Mutating a minibinder against a CBM2 domain-containing protein

The target was a CBM2 domain-containing protein from Micromonosporaceae.

Target sequence, possibly a single domain of the protein: MGAWSVDTPDVRGTYRVVQSFRDGFIGEILIKNTAGSDRAWTVRLDFPAGVGELRNQWLEGQPQPVFTQVDGEFVWRSTVDVRPGSTVSLRFQFGRVNAAPVPSVCTVNDAPCAFP

Starting minibinder sequence: RLKIDKTYKSLSDIFQRLYEFAEKQGLGSSDIKLDMKVNEKGNLVAVFSIKNLAKLFFVFDEKEKIWELFRIIFN

A model of the two together, with the target as the first chain:
């Protein structure tokens, strides 16, 4: 009985807080493509009540994604596919009012984000 | 006095530096706005606006993977 695989997503995200300020924070979802071909991505992100408003959002050193809100969730869609083995750093700046900066929803292509 | 390096590896590093300056002026991270553009050569440009104080312009060097400051406008 040899080894067997556990399904892992081809495109996966890791969430972390990059910087904390007195009145807000910058978070990151690091998106990695482990597939053998280019991949587009969609990020869904939400927080519990009490995290402040989204102030700024960007991809580090990459063309901007398309941003929208759907039923209160923050949604980003890629405009440039991610090459095999490559990563893209999605960053966002929120206010902070009465909540820890821990997402209630974090997915990349419907796969849950990892938390370090 | 705004002390800022010529180059940075990430926009978040720039945010941190500008936040330190803004805080000394009685402002907060909510007073720093980022606008992303593409210039006529196709290079990424990031424009940071600190409310009522300054705008700072950075261009991304694709070869070196760094952001380089090329203009500051003080209010």
């Amino acid at each position: 009985m040899g080894a067997w695989s556990v399904d892992t997503p081809d495109v996966r995200g890791t969430y972390r807080v990059v910087q904390s300020f007195r009145d807000g924070f910058i978070g990151e979802i690091l998106i990695k493509n482990t597939a053998g071909s280019d991949r587009a991505w969609t990020v869904r992100l939400d927080f519990p009540a009490g995290v402040g408003e989204l102030r700024n959002q960007w991809l580090e050193g990459q063309p901007q994604p398309v941003f929208t809100q759907v039923d209160g969730e923050f949604v980003w869609r890629s405009t440039v596919d991610v090459r095999p083995g490559s990563t893209v750093s999605l960053r966002f700046q929120f206010g902070r009012v009465n909540a820890a900066p821990v997402p209630s929803v974090c997915t990349v292509n419907d796969a849950p984000c990892a938390f370090p | 006095r705004l002390k800022i390096d010529k180059t940075y590896k990430s926009l978040s590093d720039i945010f941190q530096r500008l936040y330190e300056f803004a805080e000394k002026q009685g402002l907060g991270s909510s007073d720093i706005k980022l606008d992303m553009k593409v210039n006529e050569k196709g290079n990424l440009v990031a424009v940071f606006s600190i409310k009522n104080l300054a705008k700072l312009f950075f261009v991304f060097d694709e070869k070196e993977k760094i952001w380089e400051l090329f203009r500051i406008i003080f209010n």

Every structure and outcome here reflects a computed view of the interface, and none was measured in a laboratory.

The first design changed binder leucine 11 to phenylalanine, serine 12 to asparagine and serine 29 to lysine. Leu11 had rested against target Trp58 and Glu60, while the serine side chains hydrogen-bonded to the target, Ser12 to Glu60 and Arg91, and Ser29 to Asp23 and Arg55. Predicted affinity decreased relative to the starting design, which remained the parent. The binder docked differently, with Phe11 against target Asn56 and Trp58 and Lys29 disengaged, possibly because the serines had helped fix its orientation.

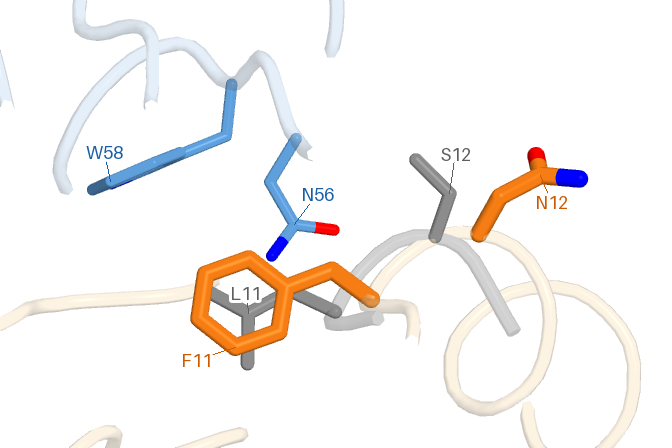
Serine 12 to asparagine and leucine 11 to phenylalanine (old side chains gray, new orange) near target Asn56 and Trp58 (blue), with the old binder superimposed on the new pose. Dashes in these pictures mark polar contacts in a single prediction; some don't hold up in repeat predictions, and the text doesn't count them.

The second design changed serine 29 to methionine and tryptophan 67 to lysine. Ser29 had bonded to target Asp23 and Arg55, whereas Trp67 only grazed target Glu60 and Gly61. The modelled interface deteriorated sharply. Met29 kept the backbone hydrogen bonds but could not replace those of the hydroxyl, and binder Ser12 lost a bond to target Glu60. These polar losses probably contributed.

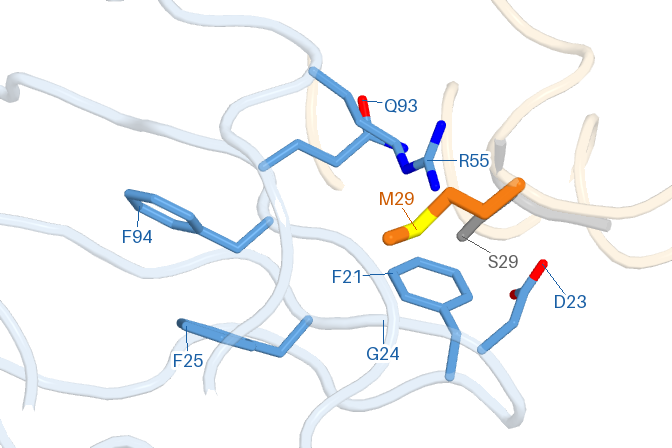
Serine 29 to methionine, with target Phe21, Asp23, Arg55 and Gln93.

Next came serine 12 to arginine and glycine 28 to asparagine. Ser12 had bonded to target Gln19, Glu60 and Arg91, and Gly28 had brushed target Asp23. This was a far poorer predicted binder that could not be placed reliably on the target. A long, positive side chain may have been hard to accommodate beside target Arg91.

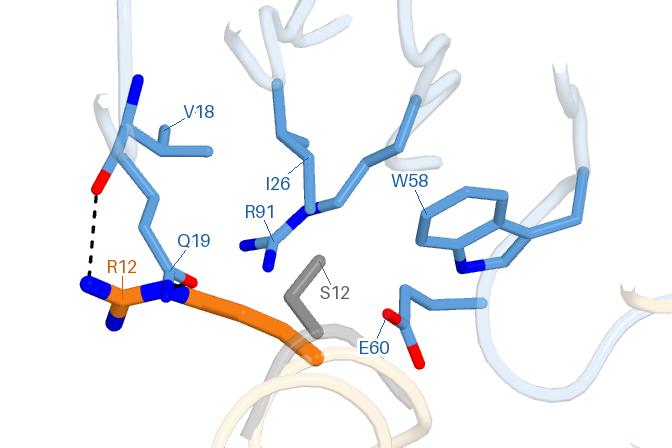
Serine 12 to arginine, with target Gln19, Trp58, Glu60 and Arg91.

The fourth design combined tyrosine 19 to histidine, serine 29 to valine and leucine 44 to phenylalanine. Tyr19 and Ser29 had both touched target Phe21 and made hydrogen bonds nearby, while Leu44 covered target Gly61 and Gln62. Predicted affinity decreased greatly. His19 lacked tyrosine's bond to the backbone of target Arg22, and Val29 bonded only through its backbone. New contacts, including Phe44 against target Pro63, apparently did not compensate.

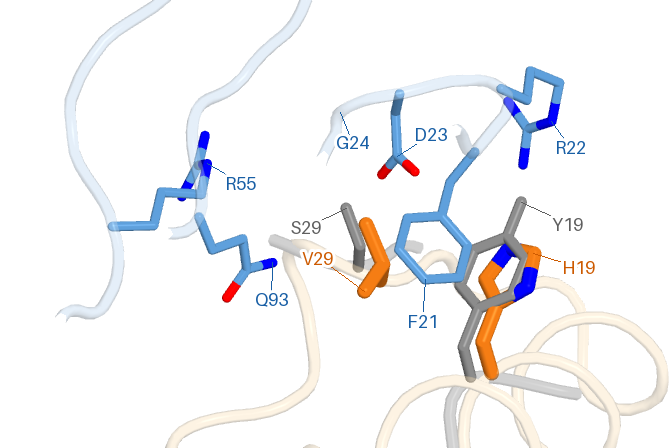
Serine 29 to valine and tyrosine 19 to histidine, with target Phe21, Arg22, Asp23 and Gln93.

The fifth design changed serine 10 to threonine, serine 30 to lysine and methionine 36 to isoleucine. Ser10 had skimmed target Glu60 and Arg91, Ser30 had leaned on target Arg55, and Met36 on target Gln64. The modelled interface improved, and this design became the parent. Thr10 settled against target Glu60, Lys30 kept the existing contact, and Ile36 also reached target Trp58. The branched side chains may have fitted more snugly, although no single mutation could be credited.

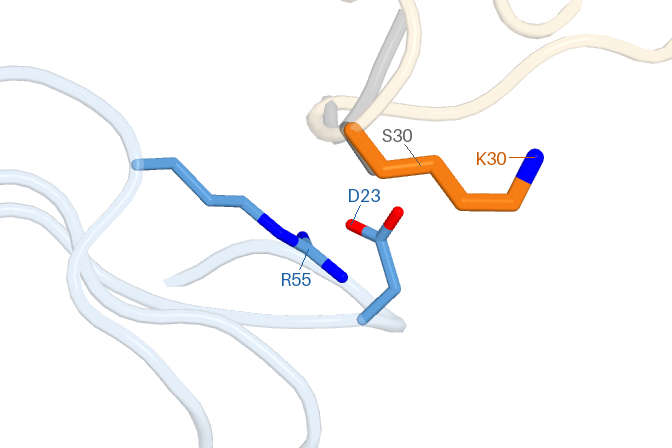
Serine 30 to lysine, with target Asp23 and Arg55.

Tyrosine 19 to leucine was then tried with isoleucine 32 to alanine and lysine 33 to phenylalanine. Tyr19 had engaged target Phe21 and Arg22, and the Ile32 backbone had bonded to target Asn56, which Lys33 touched lightly. The combination was predicted to be very harmful. Ala32 and Phe33 preserved their contacts, but Leu19 lost the hydrogen bond, and binder Phe15 moved from target Phe21 and Gln93 toward Asn56 and Trp58. Either disturbance could have mattered.

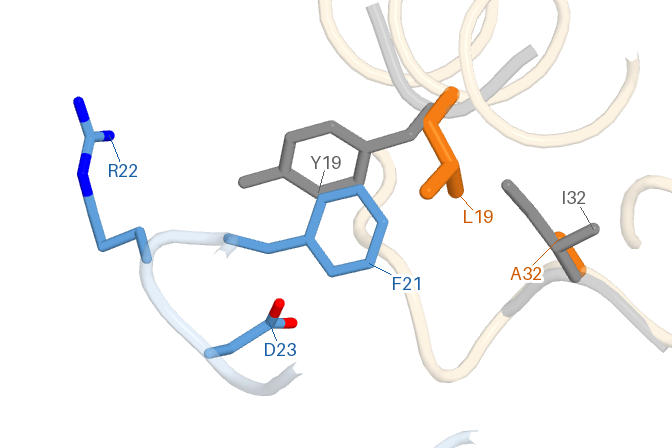
Tyrosine 19 to leucine and isoleucine 32 to alanine, with target Phe21, Arg22 and Asp23.

The seventh design changed glutamate 23 to leucine and leucine 34 to glutamate. Glu23 had formed a salt bridge with target Arg22, and Leu34 had lain against target Asn56 and Trp58. Predicted affinity decreased steeply. The salt bridge vanished, while Glu34 retained leucine's neighbors. Removing a charge pair and pressing a carboxylate against an aromatic surface were both plausible costs.

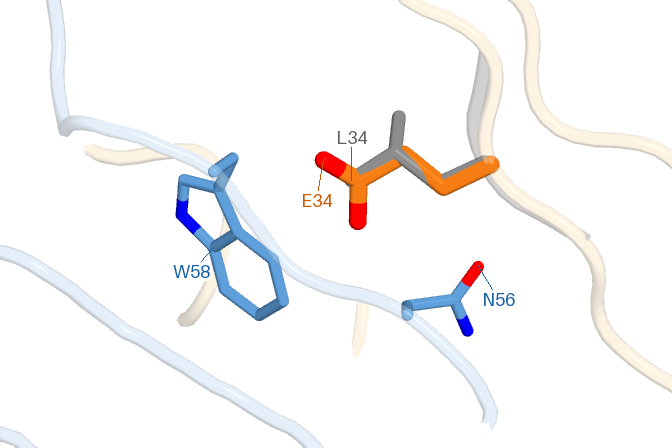
Leucine 34 to glutamate, with target Asn56 and Trp58.

The eighth design carried glutamate 23 to methionine, leucine 44 to tyrosine and glutamate 62 to tyrosine. Glu23 had paired with target Arg22, Leu44 had covered target Gly61 and Gln62, and Glu62 had grazed that glycine. The result was a much poorer predicted binder. Met23 and Tyr62 made no lasting contact, and Tyr44 exchanged target Gly61 for Pro63. The missing salt bridge was again a likely factor.

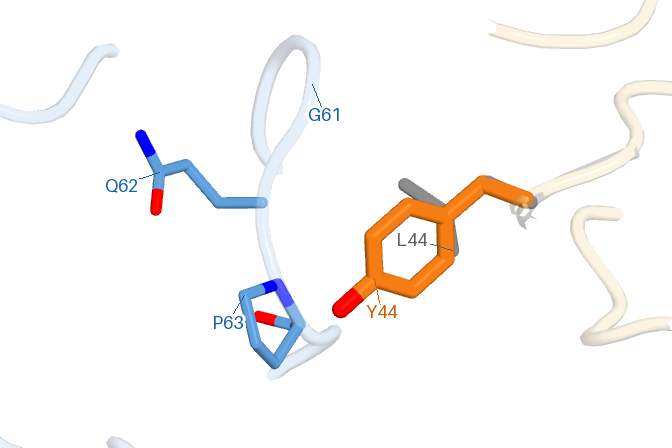
Leucine 44 to tyrosine, with target Gly61, Gln62 and Pro63.

The ninth design changed threonine 10 to serine, glutamate 40 to lysine and isoleucine 50 to valine. Only Thr10 had steadily touched the target, at Glu60. The mutations were predicted to be harmless but brought no gain and were not kept. Ser10 made only glancing contacts, suggesting that threonine's extra packing was dispensable.

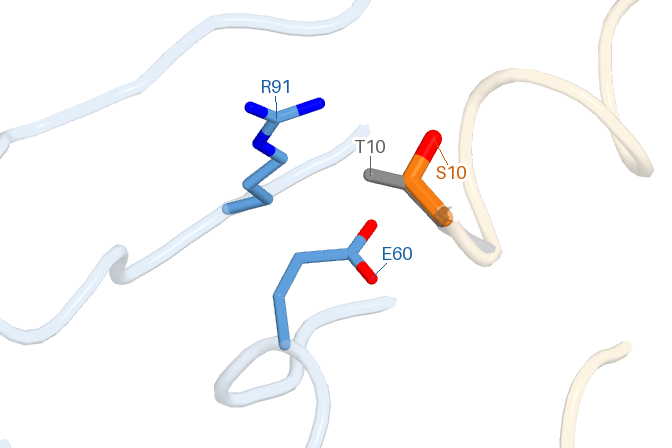
Threonine 10 to serine, with target Glu60 and Arg91.

Tyrosine 19 to lysine, glutamate 23 to serine and leucine 34 to aspartate followed. Between them, the original residues had engaged target Phe21, Arg22, Asn56 and Trp58. The modelled interface deteriorated severely, leaving no dependable binding arrangement. Introducing charges beside two aromatic patches while removing the salt bridge was probably too disruptive.

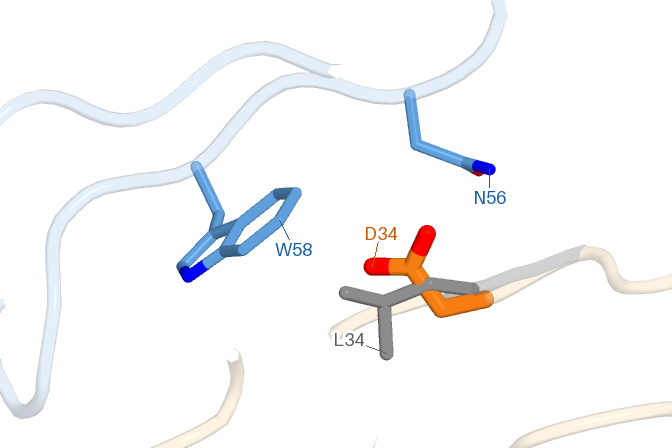
Leucine 34 to aspartate near target Asn56 and Trp58, with the variant superimposed on the parent's pose.

The eleventh design changed isoleucine 4 to leucine, glutamine 16 to leucine and alanine 54 to valine. Gln16 had rested on target Gln19, and the others had no stable target partner. Predicted affinity increased, making this the new parent. Leu16 kept the same neighbor, Leu4 and Val54 gained none, and binder Ser12 lost a backbone hydrogen bond to target Gln19. The contacts did not explain the gain.

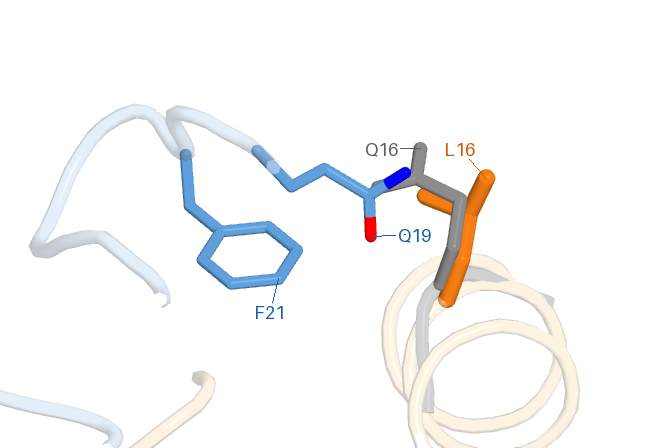
Glutamine 16 to leucine, with target Gln19 and Phe21.

The twelfth design combined isoleucine 32 to valine, leucine 34 to alanine and leucine 44 to methionine. Ile32 and Leu34 had made backbone hydrogen bonds to target Asn56, with Leu34 also covering it and target Trp58, while Leu44 met target Gly61 and Gln62. These mutations were predicted to be strongly harmful. The backbone bonds survived and Met44 matched leucine's contacts, but Ala34 lost its packing and binder Phe15 left target Phe21, Ile26 and Gln93. Smaller strand residues may have opened space into which that ring slipped.

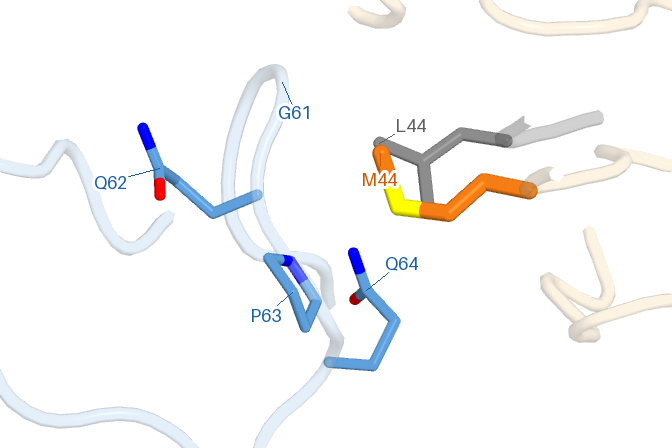
Leucine 44 to methionine, with target Gly61, Gln62, Pro63 and Gln64.

Next were tyrosine 19 to proline, glutamate 23 to arginine and serine 29 to glycine, at positions that had together held target Phe21, Arg22, Asp23 and Gln93. Predicted affinity decreased sharply. None of the replacements maintained contact. Proline probably distorted the binder's helix, and Arg23 may have repelled target Arg22.

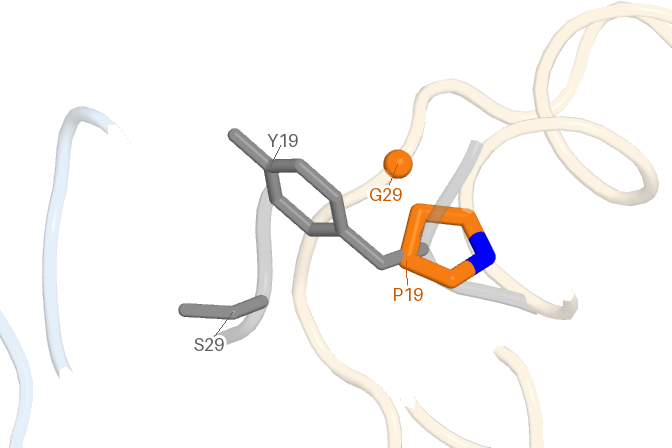
Serine 29 to glycine and tyrosine 19 to proline, with the old binder superimposed on the new pose and no target residue near enough to draw.

The fourteenth design changed lysine 33 to arginine, leucine 34 to valine and isoleucine 36 to valine. Lys33 had brushed target Arg55 and Asn56, and both other residues had touched target Trp58. Predicted affinity was essentially unchanged, and the parent was retained. The valines lost that tryptophan contact but stayed against target Asn56 and Gln64, respectively, while binder Val38 gained target Pro63. Modest nonpolar trimming appeared tolerable here.

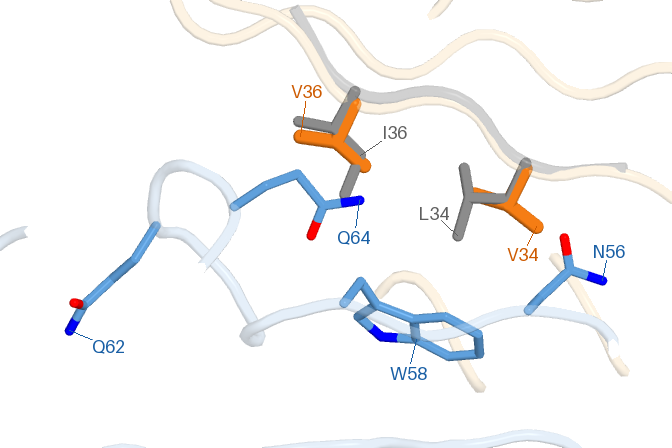
Leucine 34 to valine and isoleucine 36 to valine, with target Asn56, Trp58, Gln62 and Gln64.

Aspartate 35 to asparagine was then paired with leucine 69 to valine. Neither strand residue had consistently touched the target. The pair was predicted to be helpful, and this design became the parent. Neither replacement made steady contact either, so the interface offered no direct explanation.

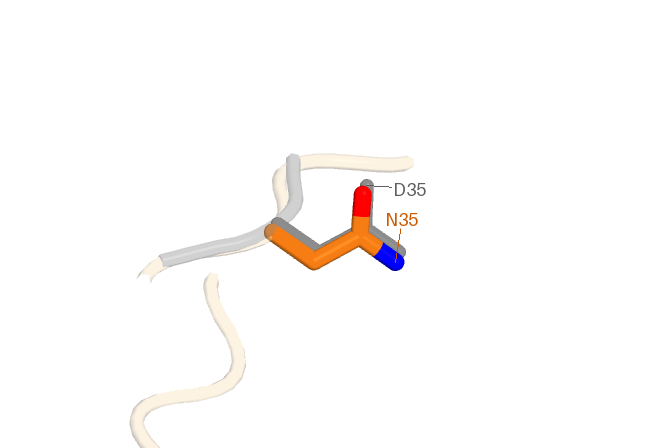
Aspartate 35 to asparagine, with no target residue near enough to draw.

The sixteenth design changed isoleucine 36 to methionine, phenylalanine 60 to leucine and glutamate 62 to glutamine. Ile36 had spanned target Trp58 and Gln64, and Phe60 had rested on target Gly61, which Glu62 grazed. This was a poorer predicted binder. Leu60 kept its contact, binder Gln62 had none, and Met36 lost the tryptophan. Because valine had lost it too without evident cost, side-chain shape or the accompanying mutations may have mattered more.

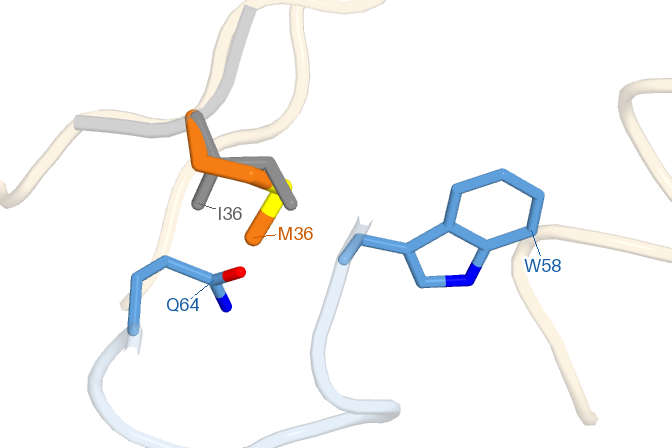
Isoleucine 36 to methionine, with target Trp58 and Gln64.

The seventeenth design carried leucine 11 to methionine, glutamate 23 to methionine and isoleucine 32 to arginine. Leu11 had engaged target Trp58 and Glu60, Glu23 target Arg22, and Ile32 target Asn56. The modelled interface deteriorated greatly. The binder shifted and all three positions disengaged, perhaps because its helix and first strand were disturbed together.

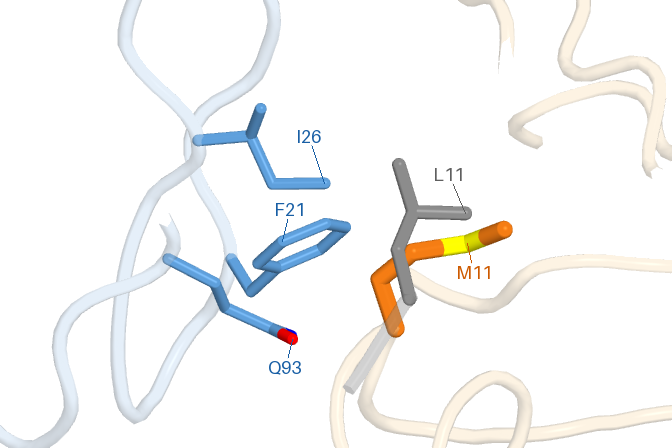
Leucine 11 to methionine with target Phe21, Ile26 and Gln93, the old binder superimposed on the new pose.

The eighteenth design changed leucine 16 to tyrosine, leucine 44 to glutamine and glutamate 62 to aspartate. Leu16 had touched target Gln19, Leu44 target Gly61 and Gln62, and Glu62, faintly, the same glycine. The set was predicted to be harmless but no better, so the parent stood. Tyr16 added contact with target Phe21, Asp62 had no steady partner, and Gln44 hydrogen-bonded to target Gln64 and the backbone of target Gln62. Polar bonds may have substituted for leucine's packing.

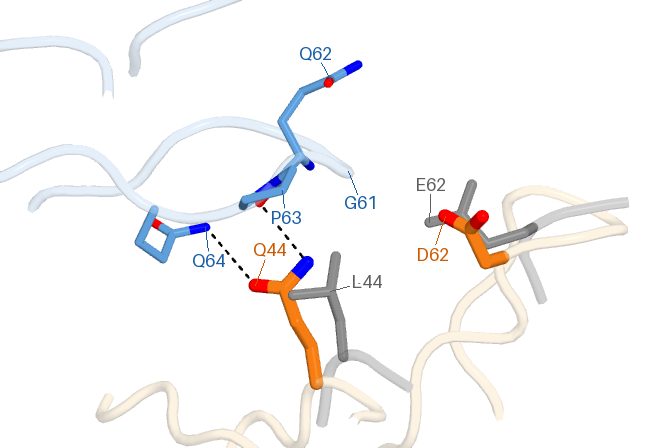
Leucine 44 to glutamine and glutamate 62 to aspartate, with target Gly61, Gln62, Pro63 and Gln64.

The best design overall was the fifteenth, a far better predicted binder than the start, with a confidently modelled interface. It had accumulated Leu4, Thr10, Leu16, Lys30, Asn35, Ile36, Val54 and Val69.

Final sequence: RLKLDKTYKTLSDIFLRLYEFAEKQGLGSKDIKLNIKVNEKGNLVAVFSIKNLVKLFFVFDEKEKIWEVFRIIFN

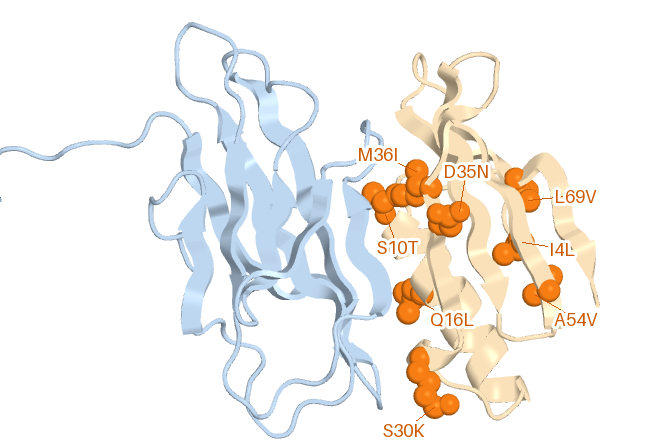
The final complex, with the target pale blue, the binder pale orange and side chains that differ from the start as orange spheres.

The predictions favored aromatic and aliphatic packing bordered by precise polar contacts, although mutations always came in groups and individual preferences remain inferences. On the binder's helix, this meant Leu11 against target Trp58, Phe15 against target Phe21, Ile26 and Gln93, and a small Ser12 bonding to target Glu60 and Arg91. Tyr19 supplied both a ring for target Phe21 and a hydroxyl for the backbone of target Arg22, whose charge was met by binder Glu23. In the following loop, Ser29 bonded to target Asp23, Arg55 and Gln93.

Along the binder's first strand, the predictions favored backbone bonds from positions 32 and 34 to target Asn56, with isoleucine at 32, leucine or valine at 34, and isoleucine or valine at 36. Binder position 44 accepted leucine or glutamine beside the target loop around Gln62. The changes to avoid, on this computed evidence, were replacing binder Leu11, Ser12, Tyr19, Glu23, Ser29 or Ile32, putting an acidic residue or alanine at 34, and placing an aromatic residue or methionine at 44.